User: The target is a GSKIP domain-containing protein from Polyporaceae, or possibly one domain of it: MSSPAYQQSEPSSFTREELERALIENSYGISSFELMSSSPLKATARVVLLEGEPIIISLTSRGPSEPPVDPDLDSETVFETLEQLLQTVSPQYESAKRNALLAKLEALASDST

The starting binder is an antibody Fv: VH: QVQLQESGPGLVAPSQSLSITCTVSGFSLILSIVNWVRQPPGKGLEWLGMINISDISKYNSALKSRLSISKDNSKSQVFLKMNSLHTDDTARYYCARSGAGSMDYWGQGTTVTVSS VL: DIVLTQSPASLSASVGETVTITCRASGNISKELAWYQQKQGKSPQLLVYYMDKLADGVPSRFSGSGSGTQYSLKINSLQPDDFGSYYCQHYYKYPYTFGGGTKLEIK

The predicted pose of the binder on its target:
């Protein structure tokens, strides 16, 4: 059976779910998040970084981005992944990622009996 | 009906340690930041630190060596420990939930007196 | 660490007057500033966040303004329930800090 290529997923719910999943998967690398309003093509969340600053993250089909401070002067940088965005804006993200990986490896080792 | 309630020792001798428990209800600690703030009698508010959704804590720079914040999500409790108490640590101690950095819900606070 | 300097430290005013309290940051905090009200013997309550956004249930006679390092809280048409202490607080980066407070007393 061919795929239902003419039926698209519900736009706001799909994009919102994708952003939420990515943030949950990265919860070790942020202080908190709160999903905000979304549109059919764009989901937005407020994220508190490990450094303590709240930022806005948007997700579209092009990828995650942070809205420019001055849209007249700045262009929006779109990252391939949420992880790349967090690495760029949060100096503490890499050590948090490394610590989460070590904890996961430690849990697997204790489960080997 | 978000609520936070502090429970502490009341009176503590100098050089000893302070332990305060914040019990929360009406929201999930798994998804929330909790802050600790104190207020000496007749004085202003002082941020002590926070614990985030991944159990990472940050502290007031001047007090960092004496502070420890931890939590138990299954008990809906956040803990503050402060070592090497002085009389200047006499204050009302609050826990407060924050969303995007501002603290929208506060406990009633608990008074701790450090005295011989 | 970012230091917040509030002024004045205290002021007296009558019901119906308008007052302004200021908060100066030692560095740019990009509007990531909150204001709290604390009545005698009570816990602080959030009034304003992100420089000018009112918390739920806060009357529109409260307003915040500012940018960069200079911020203000304005209270129009003071009511009896408005007397107490006011604190600014930044959340630009850890550690967070509060201003020294402003005590607003009835004249």
């Amino acid at each position: 059976m061919s795929s239902p290529a003419y039926q698209q997923s519900e736009p706001s719910s799909f994009t919102r779910e994708e952003l939420e999943r990515a943030l949950i998967e990265n919860s070790y690398g942020i202080s908190s998040f709160e999903l905000m309003s979304s549109s059919p093509l764009k989901a937005t969340a407020r994220v508190v970084l490990l450094e303590g600053e709240p930022i806005i993250i948007s997700l579209t089909s092009r990828g995650p981005s942070e809205p420019p401070v001055d849209p007249d002067l700045d262009s929006e940088t779109v990252f391939e992944t949420l992880e790349q965005l967090l690495q760029t804006v949060s100096p503490q993200y890499e050590s948090a990622k490394r610590n989460a990986l070590l904890a996961k490896l430690e849990a697997l080792a204790s489960d080997s009996t | 009906q978000v609520q936070l309630q502090e429970s502490g020792p009341g009176l503590v001798a100098p050089s000893q340690s302070l332990s305060i428990t914040c019990t929360v209800s009406g929201f999930s600690l798994i998804l929330s930041i909790v802050n600790w703030v104190r207020q000496p009698p007749g004085k202003g508010l002082e941020w002590l630190g926070m614990i985030n959704i991944s159990d990472i804590s940050k502290y007031n720079s001047a007090l960092k060596s004496r502070l420890s914040i931890s939590k138990d999500n299954s008990k809906s409790q956040v803990f503050l420990k402060m070592n090497s108490l002085h009389t200047d640590d006499t204050a009302r101690y609050y826990c407060a939930r924050s969303g995007a950095g501002s603290m929208d819900y506060w406990g009633q606070g608990t008074t701790v007196t450090v005295s011989s | 660490d970012i230091v917040l300097t509030q002024s004045p430290a205290s002021l007296s005013a009558s019901v119906g007057e308008t007052v302004t309290i200021t908060c100066r940051a030692s560095g740019n905090i990009s509007k990531e500033l909150a204001w709290y009200q604390q009545k005698q013997g009570k816990s602080p309550q959030l009034l304003v966040y992100y420089m000018d956004k009112l918390a739920d249930g806060v009357p529109s006679r409260f307003s915040g303004s500012g940018s960069g390092t200079q911020y203000s809280l304005k209270i129009n048409s003071l009511q009896p329930d408005d007397f107490g202490s006011y604190y600014c607080q930044h959340y630009y980066k850890y550690p967070y800090t509060f201003g020294g407070g402003t005590k607003l007393e009835i004249k």

Where do they meet?

Advisor: The site spans target strand residues Ser31 to Glu34 and the stretch from Arg46 to Pro54, which turns through a loop at Leu50 and Glu51. Helices contribute Ser27, Tyr28 and Gln92. Numbering is sequential along each chain, and the template is the best design so far. All structures and binding outcomes here are computed, not measured.

User: What does heavy-chain Asn52 to Leu do?

Advisor: This candidate is predicted to bind much more weakly. Asn52, in CDR-H2, rests against target Ser31, but with Leu the complex cannot be modelled reliably. A branched, greasy side chain may fit poorly against that small polar residue. The template stays.

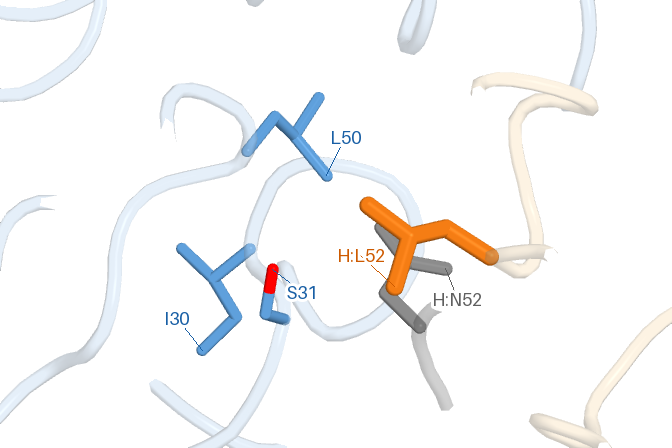
Heavy-chain Asn52 to Leu near target Ile30, Ser31 and Leu50, with the old side chain gray, the new one orange and the target blue. These views use one predicted model apiece and draw its polar contacts as dashes; the discussion ignores those that don't recur across predictions.

User: And heavy-chain Asn52 to Ser, with heavy-chain Gly99 to Gln?

Advisor: The pair is predicted to bind more tightly and becomes the template. Ser52 keeps the contact with target Ser31. Gly99 only grazes target Ser32 and Val48, whereas Gln99 makes a backbone hydrogen bond to Ser32. Heavy-chain Ile53 also gains target Phe33, and heavy-chain Ile56 gains target Leu50. A smaller residue at 52 may let the loop settle closer, though neither swap can be credited alone.

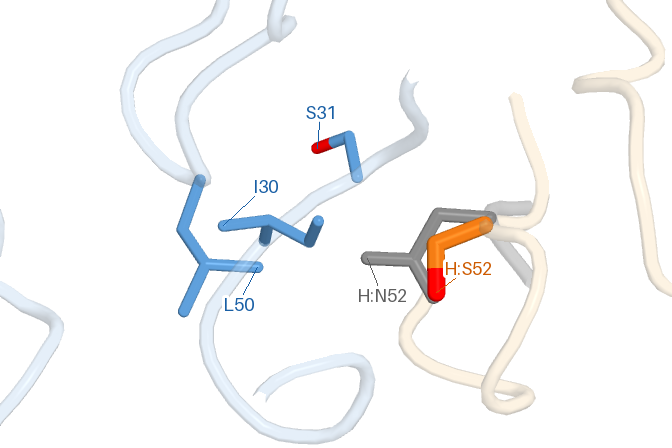
Heavy-chain Asn52 to Ser near target Ile30, Ser31 and Leu50.

User: What about light-chain Tyr96 to Ile?

Advisor: Predicted binding is far weaker, so the swap is dropped. Tyr96 lies against target Gly52 and hydrogen-bonds to its backbone. Glycine leaves the main chain exposed, which probably suits a flat ring with a hydroxyl. Ile has neither feature, and no dependable pose emerges.

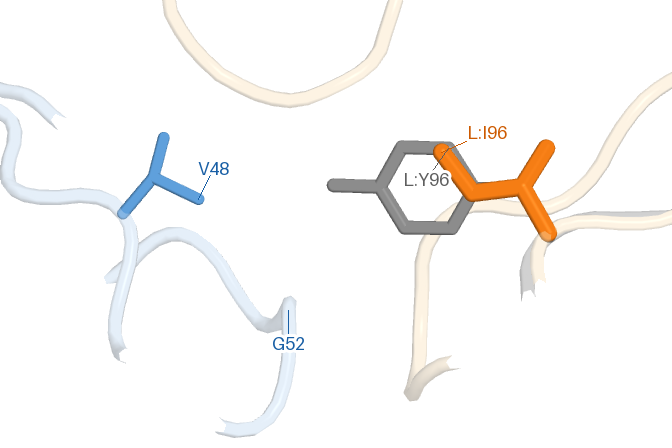
Light-chain Tyr96 to Ile, overlaid on the template's pose, with target Val48 and Gly52.

User: How about heavy-chain Ser54 to Gly and light-chain Tyr91 to Asp?

Advisor: Together they are predicted to bind more tightly, and both enter the template. Ser54's hydrogen bond to the backbone of target Ser27 disappears, leaving Gly54 just brushing Ser27 and Tyr28. Tyr91 packs against target Pro54, while Asp91 only skims Gly52 to Pro54. Heavy-chain Ile53 gains target Ile30, and light-chain Glu32 and Tyr92 come away from target Glu53. Separating those two glutamates may help, but the contacts do not clearly explain the gain.

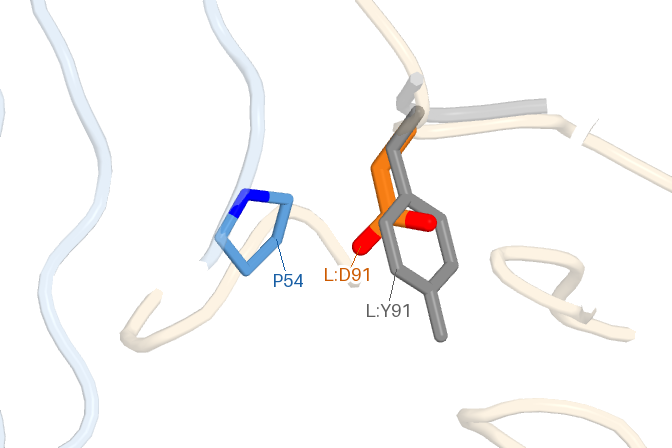
Light-chain Tyr91 to Asp beside target Pro54.

User: What happens with heavy-chain Gly54 to Ala and light-chain Tyr94 to Phe?

Advisor: They are predicted to bind much more weakly, and neither is kept. Ala54 presses on target Tyr28, which Gly54 hardly reaches. Phe94 preserves Tyr94's packing along target Leu50, Glu51 and Gly52 and its backbone pairing with Glu51. Lacking the hydroxyl, however, it loses the hydrogen bond to target Ser31. Either swap could be costly.

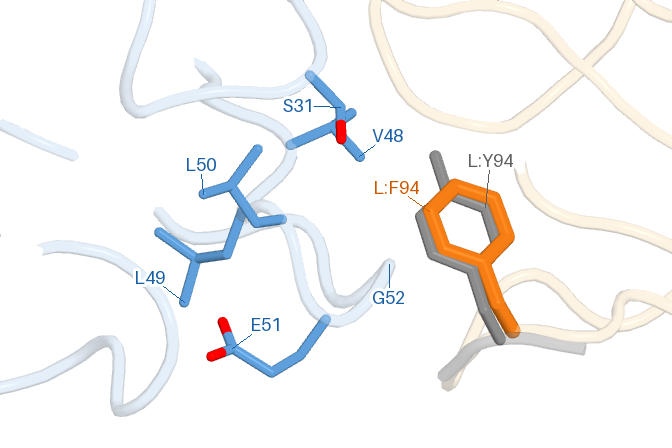
Light-chain Tyr94 to Phe with target Ser31 and Val48 to Gly52.

User: And heavy-chain Lys58 to Leu?

Advisor: The prediction is much weaker binding, leaving the template unchanged. Lys58 hydrogen-bonds to target Gln92, and Leu is shorter and has no donor group. The candidate's placement is uncertain, but losing that polar link is a plausible cause.

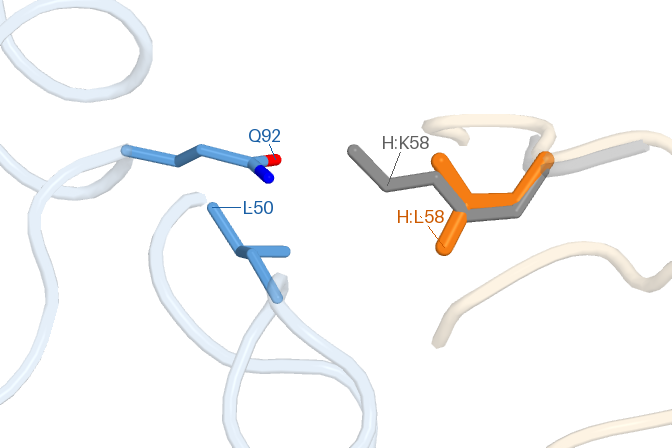
Heavy-chain Lys58 to Leu, overlaid on the template's pose, with target Leu50 and Gln92.

User: What of light-chain Glu32 to Asp with light-chain Tyr94 to Lys?

Advisor: This candidate is expected to bind far more weakly and is set aside. Glu32 packs against target Pro54, and Asp keeps the charge with less reach. Lys94 removes the ring lying along the target's Leu50 loop. Without a trustworthy model of the complex, their effects cannot be separated.

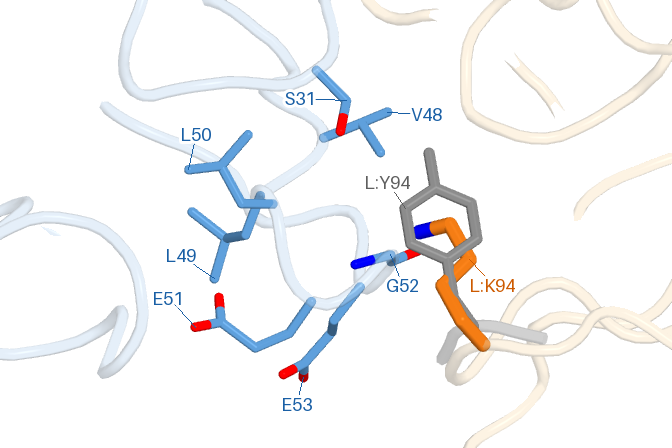
Light-chain Tyr94 to Lys, overlaid on the template's pose, with target Ser31 and Val48 to Glu53.

User: How do heavy-chain Ile33 to His and light-chain Tyr94 to Gln fare?

Advisor: They are predicted to bind much more weakly, so the template holds. Ile33 covers target Ser31 and Ser32, and His brings a different shape and more polarity. Gln94 can hydrogen-bond but lacks tyrosine's broad face. The docking is unresolved, so either change may be responsible.

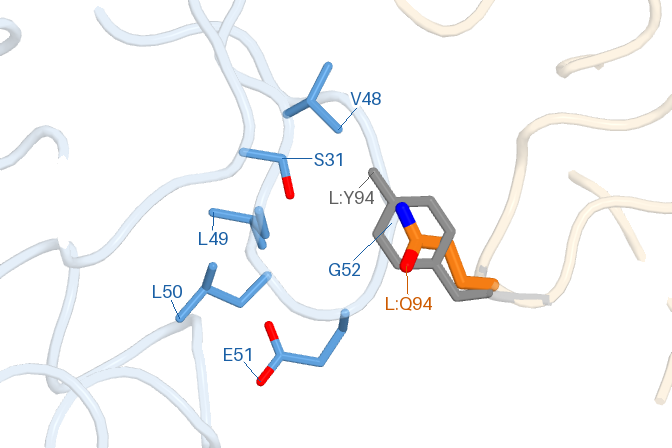
Light-chain Tyr94 to Gln, overlaid on the template's pose, with target Ser31 and Val48 to Gly52.

User: What about heavy-chain Ile53 to Glu, heavy-chain Gly54 to Ser and light-chain Glu32 to Lys?

Advisor: Modelled binding is far weaker, and all three are discarded. Ile53 nestles against target Ser27 and Ile30 to Phe33, pairing its backbone with Ser31. Burying a charge in that partly hydrophobic patch is probably unfavorable. Yet Ser54 also adds bulk near target Tyr28, Lys32 reverses a charge beside target Pro54, and there is no reliable pose to decide among them.

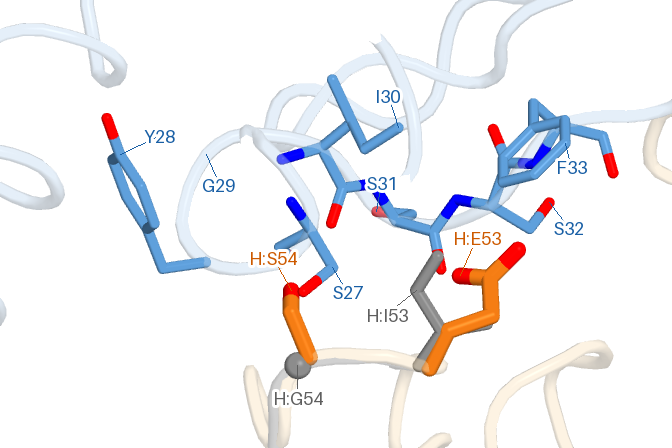
Heavy-chain Ile53 to Glu and Gly54 to Ser, overlaid on the template's pose, with target Ser27 to Phe33.

User: What does light-chain Tyr94 to Phe do alone?

Advisor: It is predicted to bind more weakly, so Tyr stays. The loop packing and backbone pairing with target Glu51 survive, but the hydrogen bond to target Ser31 goes, suggesting that the hydroxyl matters. The drop is smaller than when heavy-chain Ala54 accompanies it, so that added methyl apparently carries its own cost.

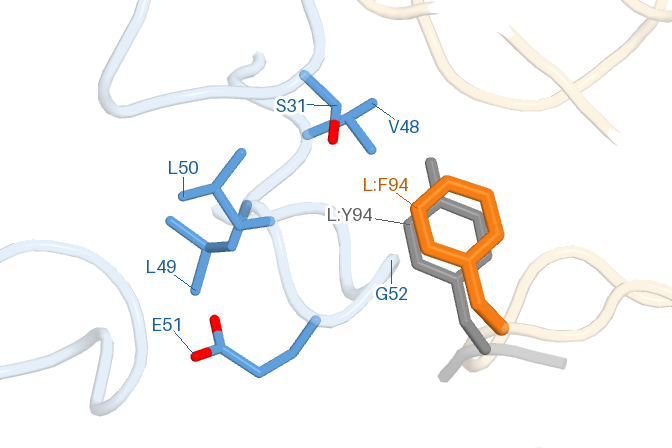
Light-chain Tyr94 to Phe with target Ser31 and Val48 to Gly52.

User: And heavy-chain Ser52 to Ile with heavy-chain Ile56 to Leu?

Advisor: The pair is predicted to bind much more weakly and is not retained. Ser52 sits against target Ser31 and Ile56 against target Leu50, while the candidate has no well-defined pose. The result echoes Leu at 52, hinting that bulky hydrophobic residues fit badly there, though reshaping 56 could contribute.

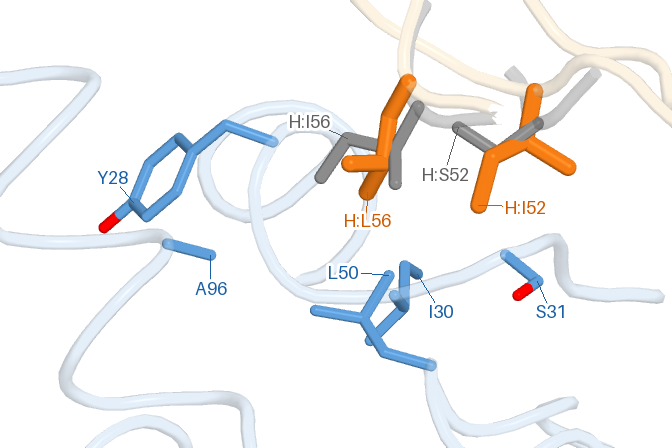
Heavy-chain Ser52 to Ile and Ile56 to Leu, overlaid on the template's pose, with target Tyr28, Ile30, Ser31, Leu50 and Ala96.

User: What about light-chain Asp91 to Asn?

Advisor: This swap is predicted to bind more tightly and joins the template. Both residues only brush target Gly52, Glu53 and Pro54, so the contacts offer no explanation. Asn keeps nearly the same shape without the negative charge, which plausibly eases repulsion from Glu53.

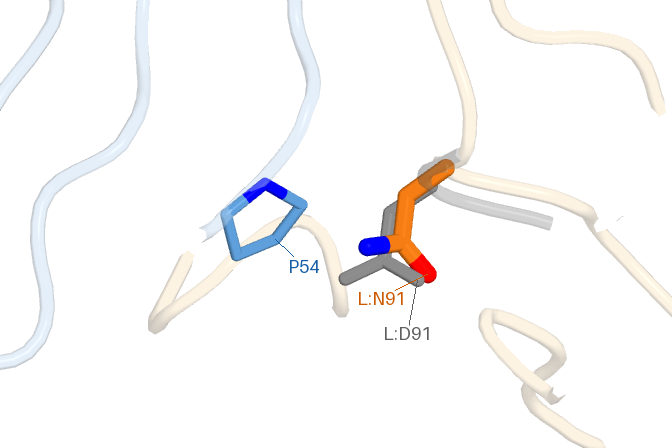
Light-chain Asp91 to Asn beside target Pro54.

User: How about heavy-chain Gly54 to Ala with light-chain Tyr94 to Pro?

Advisor: Much weaker binding is predicted, and the template stands. Ala54 again meets target Tyr28. Pro94 retains only the contact with target Gly52, losing the Ser31 hydrogen bond and the Glu51 backbone pairing, perhaps because proline has no backbone NH. Heavy-chain Ile53 loses target Phe33, and heavy-chain Lys58 loses target Gln92. Target Arg46 gains a backbone hydrogen bond from heavy-chain Ala100 and a salt bridge with light-chain Glu32, but these evidently do not compensate.

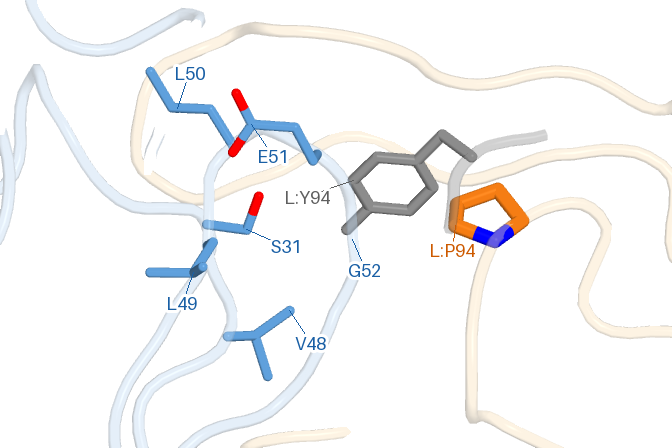
Light-chain Tyr94 to Pro with target Ser31 and Val48 to Gly52.

User: And heavy-chain Ser57 to Ala with heavy-chain Met103 to Phe?

Advisor: The candidate is predicted to bind about as tightly as the template, which stays. Neither position touches the target consistently before or after. Heavy-chain Leu31 picks up target Phe33, with no evident benefit.

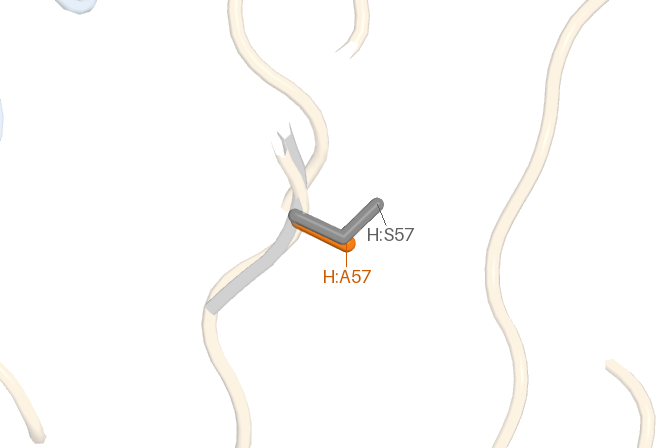
Heavy-chain Ser57 to Ala, with no target residue close enough to draw.

User: What about heavy-chain Ser102 to Pro, heavy-chain Met103 to Phe and light-chain Asn91 to Gly?

Advisor: This combination is predicted to bind more tightly and becomes the template. Positions 102 and 103 still make no lasting target contact, and Gly91 skims target Gly52 and Pro54, no longer reaching Glu53. Heavy-chain Ala100 gains packing against target Phe33 and Glu34, and heavy-chain Gln99 regains its backbone hydrogen bond to target Ser32. Heavy-chain Ile53 loses its packing against target Ser31. Proline may stiffen CDR-H3 in a useful shape, but no swap is isolated.

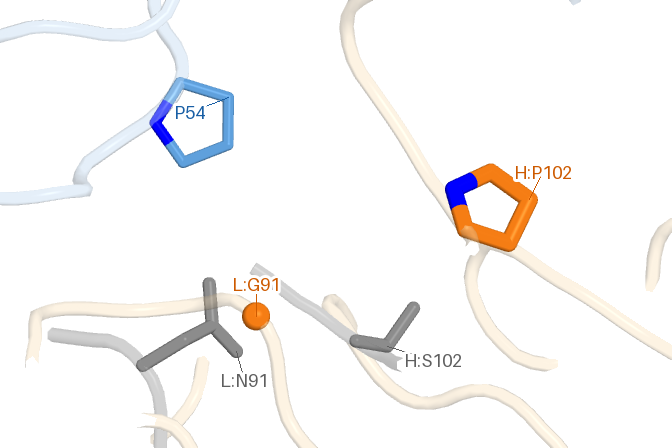
Light-chain Asn91 to Gly and heavy-chain Ser102 to Pro, with target Pro54.

User: Which design is best overall?

Advisor: That last template, which is predicted to bind much more tightly than the start and has a confidently modelled interface. It carries heavy-chain Ser52, Gly54, Gln99, Pro102 and Phe103, plus light-chain Gly91.

Its sequence is: VH: QVQLQESGPGLVAPSQSLSITCTVSGFSLILSIVNWVRQPPGKGLEWLGMISIGDISKYNSALKSRLSISKDNSKSQVFLKMNSLHTDDTARYYCARSQAGPFDYWGQGTTVTVSS VL: DIVLTQSPASLSASVGETVTITCRASGNISKELAWYQQKQGKSPQLLVYYMDKLADGVPSRFSGSGSGTQYSLKINSLQPDDFGSYYCQHGYKYPYTFGGGTKLEIK

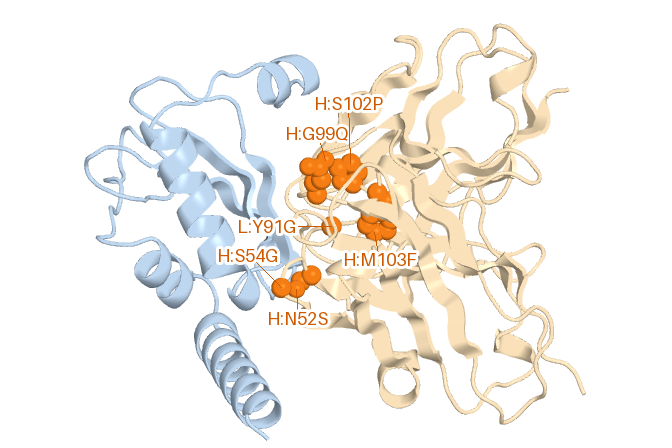
The final complex, with the target pale blue, the binder pale orange and side chains that differ from the start as orange spheres.

User: What does this target want from a binder?

Advisor: The predictions favor close packing and backbone hydrogen bonds along the target strand around Ser31. Heavy-chain Ile33 and Ile53 supply hydrophobic cover, with small residues preferred at heavy-chain 52 and 54. Heavy-chain Gln99 and Ala100 extend the interface to target Glu34 and Arg46, where light-chain Glu32 adds a salt bridge.

Around the target's Leu50 to Gly52 turn, they favor tyrosines at light-chain 94 and 96, offering both a ring and a hydroxyl, with heavy-chain Ile56 against Leu50. Heavy-chain 58 suits a long hydrogen-bond donor reaching target Gln92, and light-chain 91 a small, uncharged residue.

They disfavor bulky hydrophobic residues at heavy-chain 52, Leu at heavy-chain 58 and replacing either tyrosine. Ala at heavy-chain 54 and a charge at heavy-chain 53 also look best avoided, though that evidence comes from combined swaps.